# Minibinder mutants against a DGPF domain from Alcanivoracaceae

The target was a DGPF domain superfamily protein from Alcanivoracaceae, or possibly one domain of it.

Target sequence: MKYLCLIYVNEDALERLPADERRALRDSARALRQQLRQHQRLHASGMVASTLTATTLRYRNERRQIEPGPATEGPVQLAGWLVLEAAHLDEALALAAHLPACRLGAVEVRPVTTAEETP

Starting binder: MDDEILAAAERAIRYINRRRSRLHRRLRRGEDLDLYFIFTSDGREFAAQIYFKDGDLILLVAPAEDPDNWKVKVTIKFDEDGEISELDFKLN

Co-folded model of the target and the binder:
């Protein structure tokens, strides 16, 4: 079964860390992805650039609105994603618990559905 | 035109001000910055480019349909606490 892991980090907190600590976190995340891939647990993954590069598109009152920045407010923002192979949610959470983002933000884990449930 | 572009620049400055700590931190570290946005102001679309030059943060604003032809340049200075201390506007 596929599970989407959405990686959220507090970007300001991460940027305040010493460079060697940031590098260690990056290396740890890379090593985890390699291990997941080696064991056939990683279907796909990606990282996204800082929210400083984000643009949000909305349509309101029949008018297009474009705003700089992420769609949601707050210090914890999307930084990346994984698609995991796991038998059930408990297994997906056990794999995701190794992600450094659990300490600096959050990892949101949801099953990937084939059903068309949103417009 | 000049009133619309200045209003758009002020909107972009508010965006920058909300992120001033992160931008100032990058500036102090000597990191490069080159950011580009499109945004709506008063029902019209504008492009903004933000970068560091000579210790300042530079904002260029243009209509989105002609983004390489900036109409307003804002030079933004930070104080030692990371607050915006000076804004200098230049029209093109």
């Amino acid at each position: 079964m596929k599970y989407l892991c959405l990686i959220y980090v507090n970007e300001d907190a991460l940027e305040r860390l010493p460079a060697d600590e940031r590098r260690a976190l990056r290396d740890s995340a890379r090593a985890l992805r390699q291990q997941l891939r080696q064991h056939q647990r990683l279907h796909a993954s990606g990282m996204v650039a800082s929210t400083l590069t984000a643009t949000t598109l909305r349509y309101r009152n029949e008018r297009r609105q474009i705003e700089p920045g992420p769609a949601t407010e707050g210090p914890v923002q999307l930084a990346g994603w994984l698609v995991l192979e796991a038998a059930h949610l408990d297994e997906a959470l056990a794999l995701a618990a190794h992600l450094p983002a659990c300490r600096l933000g959050a990892v949101e884990v949801r099953p990937v559905t084939t059903a068309e449930e949103t417009p | 035109m000049d009133d619309e572009i200045l209003a758009a620049a002020e909107r972009a400055i508010r965006y920058i001000n909300r992120r001033r700590s992160r931008l100032h931190r990058r500036l102090r570290r000597g990191e490069d910055l080159d950011l580009y946005f499109i945004f709506t102001s008063d029902g019209r679309e504008f492009a903004a480019q933000i970068y560091f030059k000579d210790g300042d943060l530079i904002l260029l604003v243009a209509p989105a349909e002609d983004p390489d032809n900036w109409k307003v340049k804002v030079t933004i200075k930070f104080d030692e606490d990371g607050e915006i201390s000076e804004l200098d506007f230049k029209l093109n």

All structures and binding outcomes here were predicted by computation, and none was checked by experiment.

## Tyr15Leu

Tyr15Leu, in the binder's first helix, was predicted to bind worse than the starting design, which served as the template. An aromatic ring gave way to a smaller aliphatic side chain, but neither design could be placed reliably on the target, so contacts offered no explanation.

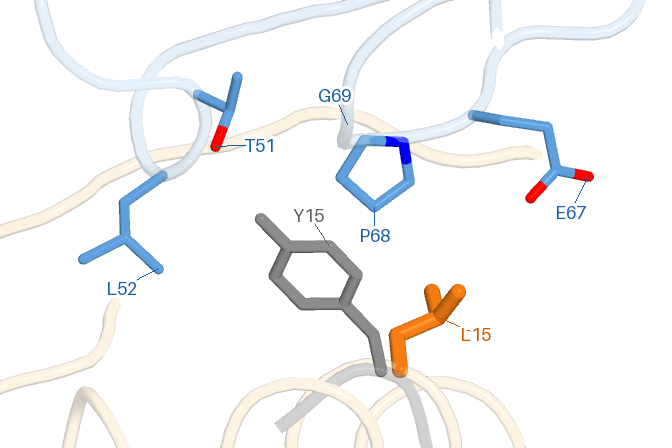
Tyr15Leu, with the old side chain in gray, the new one in orange, and target Thr51, Leu52, Glu67, Pro68 and Gly69 in blue. Each close-up shows one of several predicted models, with close polar atoms joined by dashes; the text follows the consensus of the predictions, so the two can differ.

## Tyr15Trp and Thr40Ala

Pairing Tyr15Trp with Thr40Ala reduced predicted binding. One mutation enlarged the ring on the helix, while the other removed a hydroxyl and a β-branch from the binder's first strand. The binding mode remained uncertain, and their effects could not be separated.

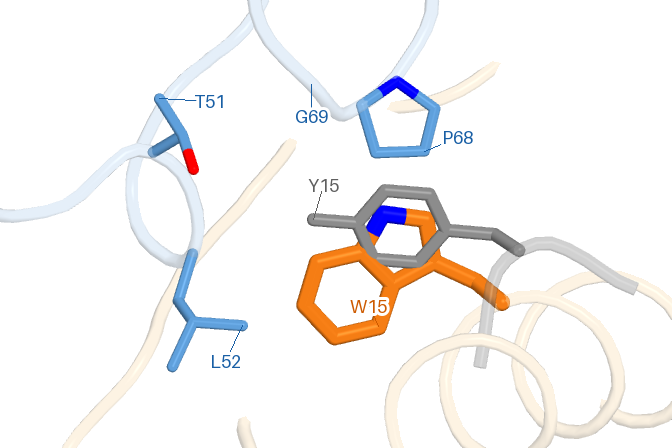
Tyr15Trp with target Thr51, Leu52, Pro68 and Gly69.

## Tyr15Leu and Thr40Phe

The Tyr15Leu and Thr40Phe mutant was predicted to bind more weakly than the template. Making both sites more hydrophobic left the binder without a dependable position on the target.

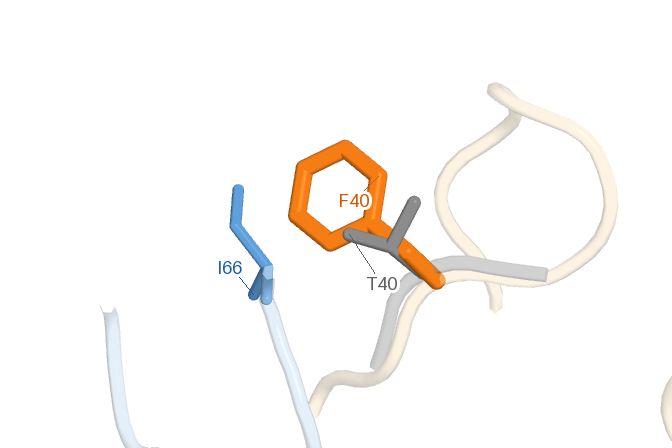
Thr40Phe with target Ile66, the old binder superimposed on the new pose.

## Arg25Lys and Thr40Trp

Arg25Lys with Thr40Trp was predicted to diminish binding. The first helix kept its charge and the strand gained a bulky indole, but the modelled complex was too uncertain to interpret.

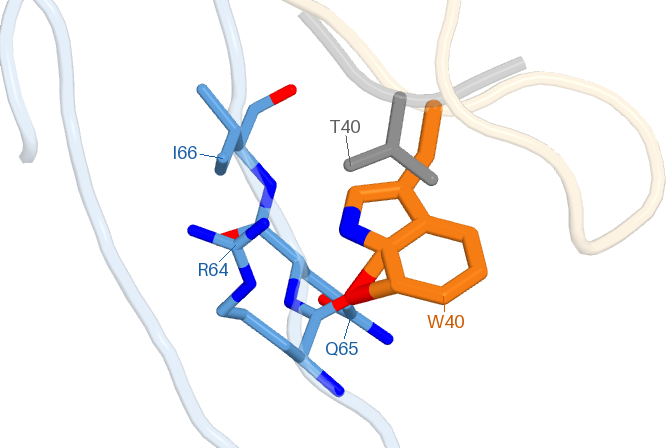
Thr40Trp with target Arg64, Gln65 and Ile66.

## Tyr15Asn and Thr40Met

With Tyr15Asn and Thr40Met, predicted binding was reduced. Asparagine generally suits helices poorly, and methionine lacks threonine's strand-favoring branch, though no trustworthy contacts showed whether either mattered.

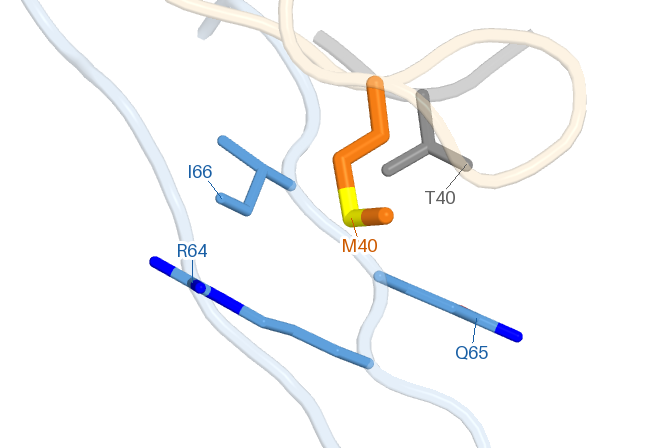
Thr40Met with target Arg64, Gln65 and Ile66.

## Arg22Ala and Arg26Glu

The mutant carrying Arg22Ala and Arg26Glu was predicted to bind worse. It lost positive charge on adjacent turns of the first helix and gained a negative one. Its placement was again unresolved, and the starting design remained the template.

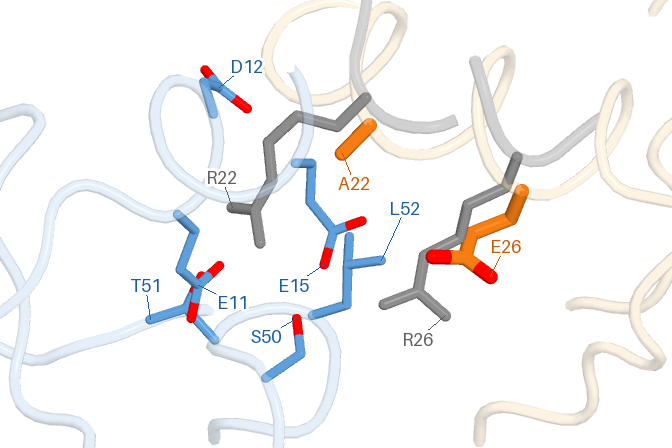
Arg22Ala and Arg26Glu with target Glu11, Asp12, Glu15 and Leu52.

## Arg11Lys and Arg19Val

Arg11Lys and Arg19Val, both in the first helix, were together predicted to boost binding. The binder now took up a well-defined position, with Lys11 forming a salt bridge to target Glu67 and Val19 resting against target Leu52. A small nonpolar side chain plausibly suited that leucine better than a long, charged one, although neither mutation was isolated. This mutant became the template.

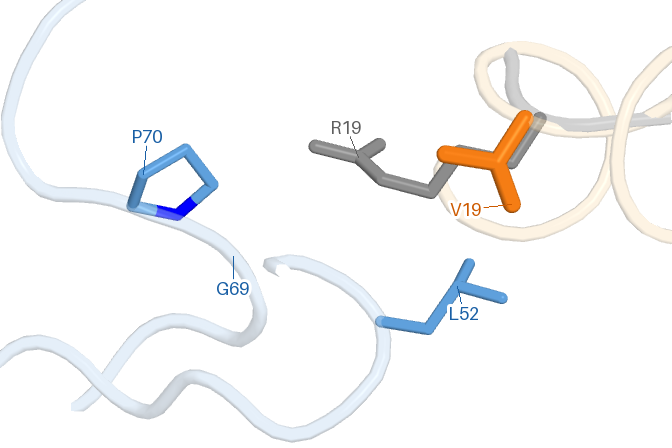
Arg19Val with target Leu52, Gly69 and Pro70.

## Arg25Asn and Thr40Ile

Combining Arg25Asn and Thr40Ile greatly reduced predicted binding. In the template, binder Arg25 formed salt bridges with target Asp12 and Glu15. Binder Thr40 lay against target Gln65 and hydrogen-bonded to the backbone of target Ile66 through both its own backbone and its side chain.

Asparagine lacks the charge and isoleucine the hydroxyl, so either loss may explain why the mutant no longer had a reliable binding mode. The template was kept.

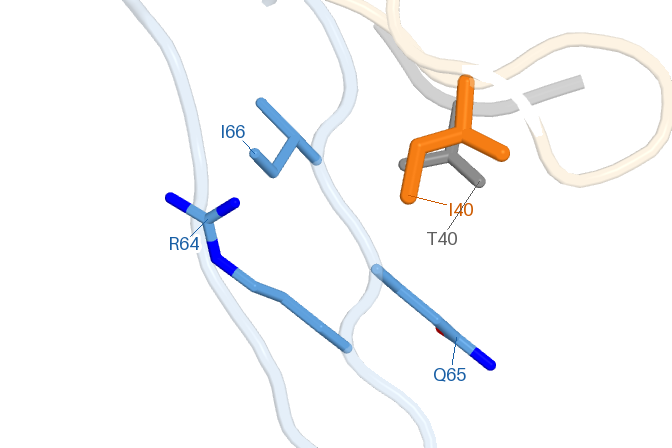
Thr40Ile with target Arg64, Gln65 and Ile66.

## Tyr15Trp

On its own, Tyr15Trp was predicted to bind more tightly, and it was carried forward. Tyrosine had contacted target Pro68 and Gly69, whereas tryptophan touched Pro68 and Leu52. The larger ring probably helped by spanning nonpolar residues from separate stretches of the target. This cast suspicion on Thr40Ala in the earlier pairing, though that mutant had a different template.

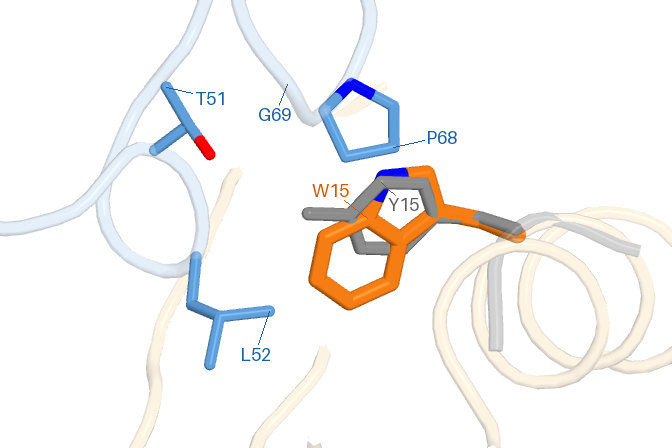
Tyr15Trp with target Thr51, Leu52, Pro68 and Gly69.

## Lys11Arg and Arg29Asp

Lys11Arg with Arg29Asp was predicted to diminish binding, and neither was retained. Arg11 preserved the salt bridge to target Glu67. Further along the helix, Arg29 had hydrogen-bonded to the backbone of target Glu15, while Asp29 made no lasting contact, and binder Arg25 also lost its packing against Glu15. These losses may have outweighed any relief of repulsion between binder Arg29 and target Arg22.

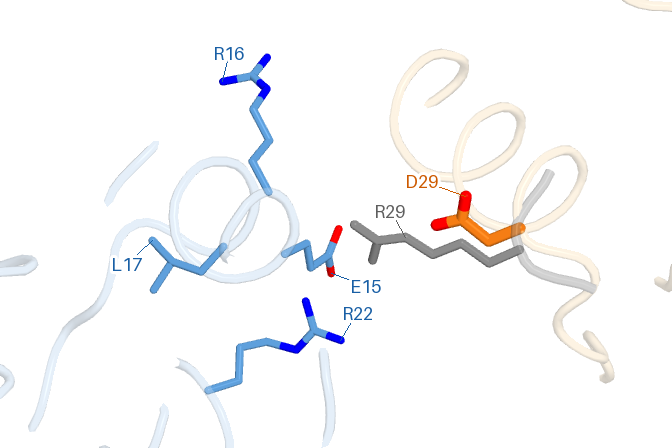
Arg29Asp with target Glu15, Arg16, Leu17 and Arg22.

## Ala12Met and Arg18Lys

The Ala12Met and Arg18Lys mutant was predicted to bind far better and became the template. Neither helix position had engaged the target consistently before. Met12 now reached target Pro68, adding nonpolar contact to a residue already touched by binder Trp15, and Lys18 formed a salt bridge with target Glu73. Either could have driven the gain, and the contacts did not explain why arginine had not made the same bridge.

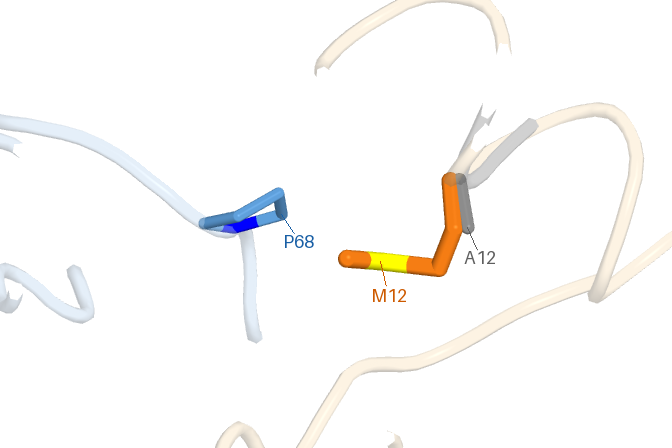
Ala12Met with target Pro68.

## Phe37His

Phe37His, in the first strand, left predicted binding essentially unchanged. Histidine kept phenylalanine's contact with target Pro68, added one with Thr53, and hydrogen-bonded to the backbone of Leu52 and Ala54. Binder Trp15 also gained contact with target Gly69, and binder Arg22 a hydrogen bond to target Ser50. The cost of burying a more polar ring may have offset these additions. Phe37 stayed.

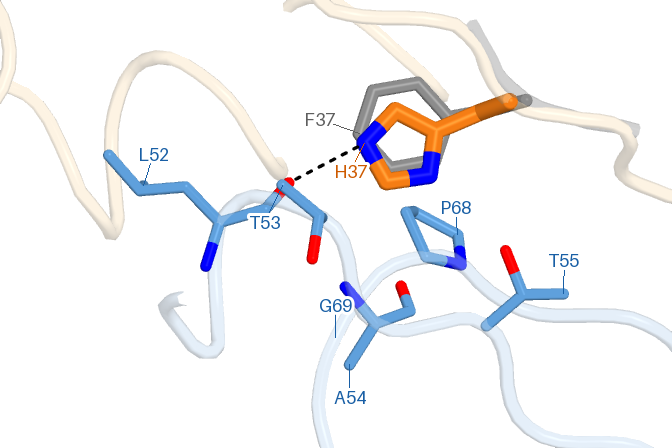
Phe37His with target Leu52, Thr53, Ala54 and Pro68.

## Trp15Asp and Glu45Asp

With Trp15Asp and Glu45Asp, the binder was predicted to bind much more weakly, and its placement became uncertain. Asp15 put a small charged group where the indole had covered target Leu52 and Pro68. In the binder's second strand, Asp45 shortened the side chain that had formed a salt bridge with target Arg64. Losing the ring seemed the harsher change, but either could have contributed, and both were dropped.

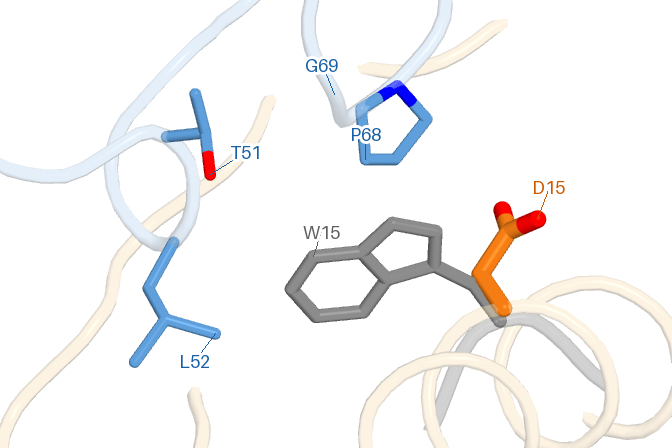
Trp15Asp with target Thr51, Leu52, Pro68 and Gly69.

## Val19Asn

After Val19Asn, predicted binding was about the same. Asparagine sat against target Leu52 as valine had, suggesting that a compact, uncharged side chain sufficed here even when polar. The template kept Val19.

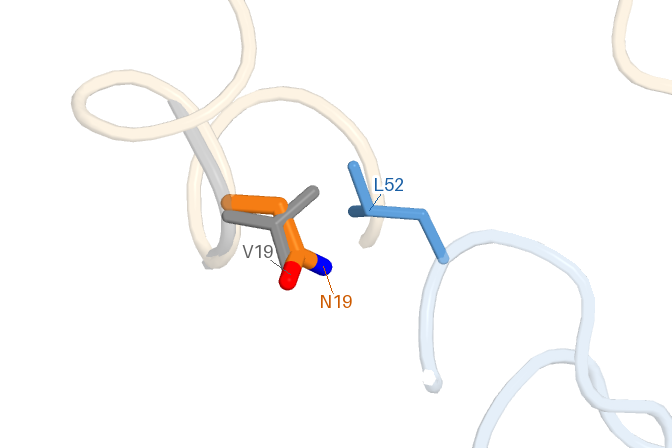
Val19Asn with target Leu52.

## Arg26Lys

Arg26Lys made no appreciable difference to predicted binding. Both side chains leaned from the helix onto target Leu52, probably through their aliphatic stems, and both carried a positive charge. Arg26 was retained.

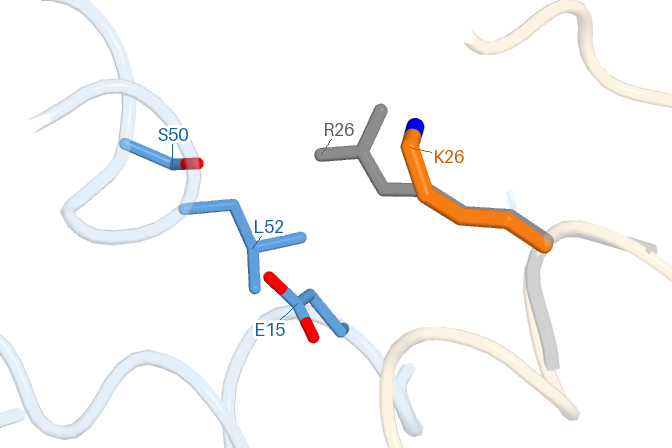
Arg26Lys with target Glu15, Ser50 and Leu52.

## Arg25Lys and Ile38Arg

Arg25Lys together with Ile38Arg was predicted to diminish binding sharply. Despite its charge, Lys25 lost arginine's salt bridges and only grazed target Asp12, Glu15 and Arg16. Position 38, in the first strand, had marginal contact with target Thr55 and Ile66 both before and after.

Elsewhere, binder Trp15 left target Leu52 for Gly69 and Pro70, and binder Arg22 switched a salt bridge from target Glu15 to Asp12. Arginine's broad guanidinium group may have been needed at position 25, or a charge at position 38 may have disturbed the binder's fold. Neither mutation was kept.

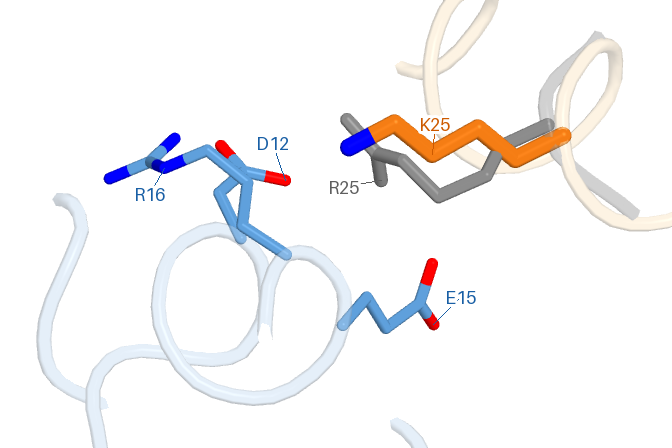
Arg25Lys with target Asp12, Glu15 and Arg16.

## Trp15Tyr and Thr40Tyr

The Trp15Tyr and Thr40Tyr mutant was predicted to bind far worse, so the template stood. Tyr15 touched target Pro68 and Gly69 and hydrogen-bonded to the Thr51 backbone, but gave up Leu52. Tyr40 kept its backbone pairing and packing with target Ile66, yet lost threonine's side-chain hydrogen bond and its contact with Gln65. Tyrosine had already fared worse than tryptophan at position 15, and the strand mutation probably added to the cost.

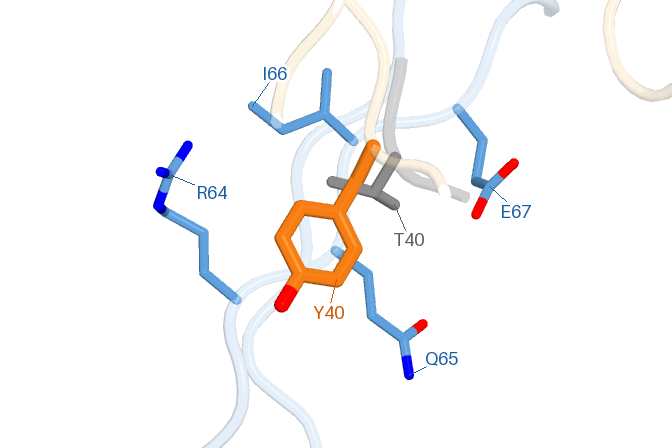
Thr40Tyr with target Arg64, Gln65, Ile66 and Glu67.

## Lys11Arg and Arg26Gly

Lys11Arg plus Arg26Gly reduced predicted binding and was not carried forward. Arg11 again maintained the salt bridge with target Glu67, whereas Gly26 had no side chain to meet target Leu52 and may also have loosened the helix. That made glycine the likelier cause, although a cost from Lys11Arg could not be excluded.

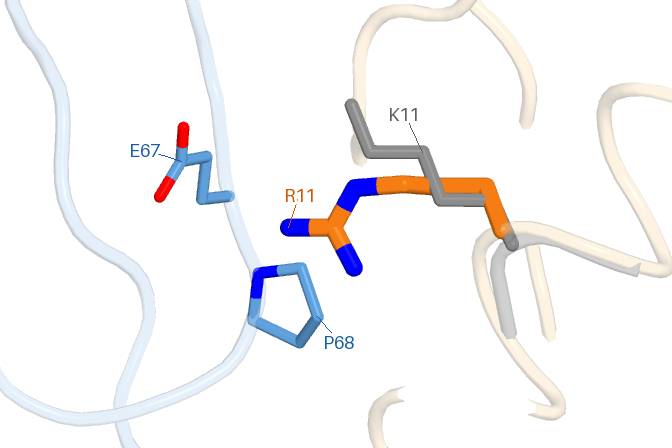
Lys11Arg with target Glu67 and Pro68.

## Arg25Leu and Glu45Pro

The mutant with Arg25Leu and Glu45Pro was predicted to bind more weakly than the template. Leu25 lay against target Glu15 and Arg16 but could not form arginine's salt bridges. Pro45 merely brushed target Arg64, with which glutamate had paired. Among other shifts, binder Arg22 traded target Glu15 for Asp12, and binder Thr40 lost contact with target Gln65. The new packing apparently did not repay the lost charge pairs.

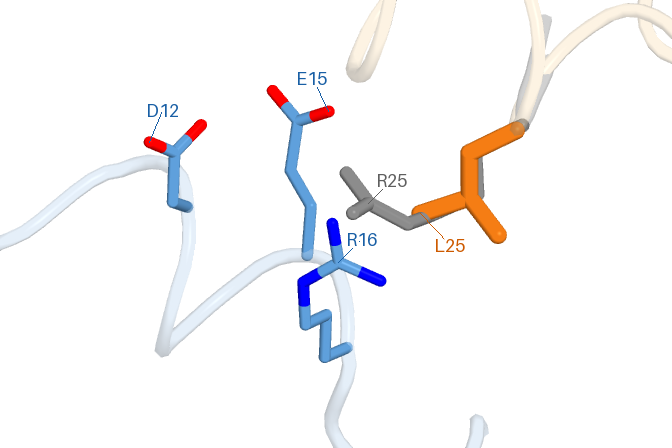
Arg25Leu with target Asp12, Glu15 and Arg16.

## Arg11Lys, Ala12Met, Tyr15Trp, Arg18Lys and Arg19Val together

The best design in the series carried these five mutations, all in the first helix. It was predicted to bind far better than the starting design, with a confidently modelled interface.

Final binder: MDDEILAAAEKMIRWINKVRSRLHRRLRRGEDLDLYFIFTSDGREFAAQIYFKDGDLILLVAPAEDPDNWKVKVTIKFDEDGEISELDFKLN

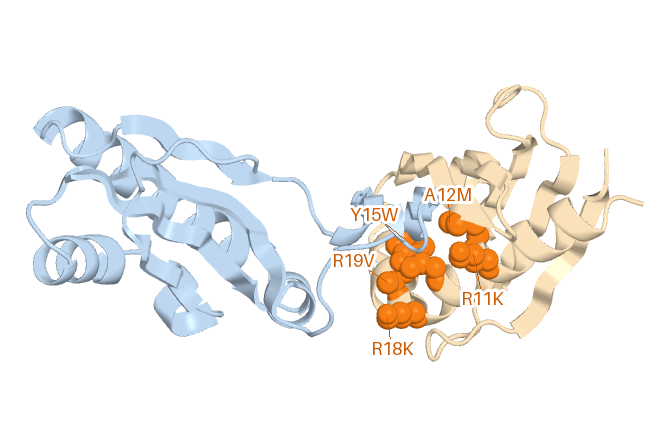
The whole final complex, with the target in pale blue, the binder in pale orange, and side chains that differ from the start as orange spheres.

The predictions favored a binder helix that covered target Leu52 and Pro68 with nonpolar surface. Tryptophan at position 15 reached both. Binder Met12 and Phe37 joined it on Pro68, while Val19, Leu23, Arg26 and Leu35 surrounded Leu52. Asparagine at 19, lysine at 26 and histidine at 37 preserved those contacts and were tolerated.

Around that patch, the predictions favored complementary charges: binder Lys11 for target Glu67, Lys18 for Glu73, Arg22 for Glu11 and Glu15, Arg25 for Asp12 and Glu15, and Glu45 for Arg64. At binder position 40 they favored threonine, whose backbone and hydroxyl both bonded to the target strand at Ile66.

The changes to avoid, on these predictions, were a smaller residue at 15, glycine at 26, acidic residues at 26 or 29, and replacement of Arg25, Thr40 or Glu45. Apart from position 15, those warnings rested on paired mutations, so the individual costs remained uncertain.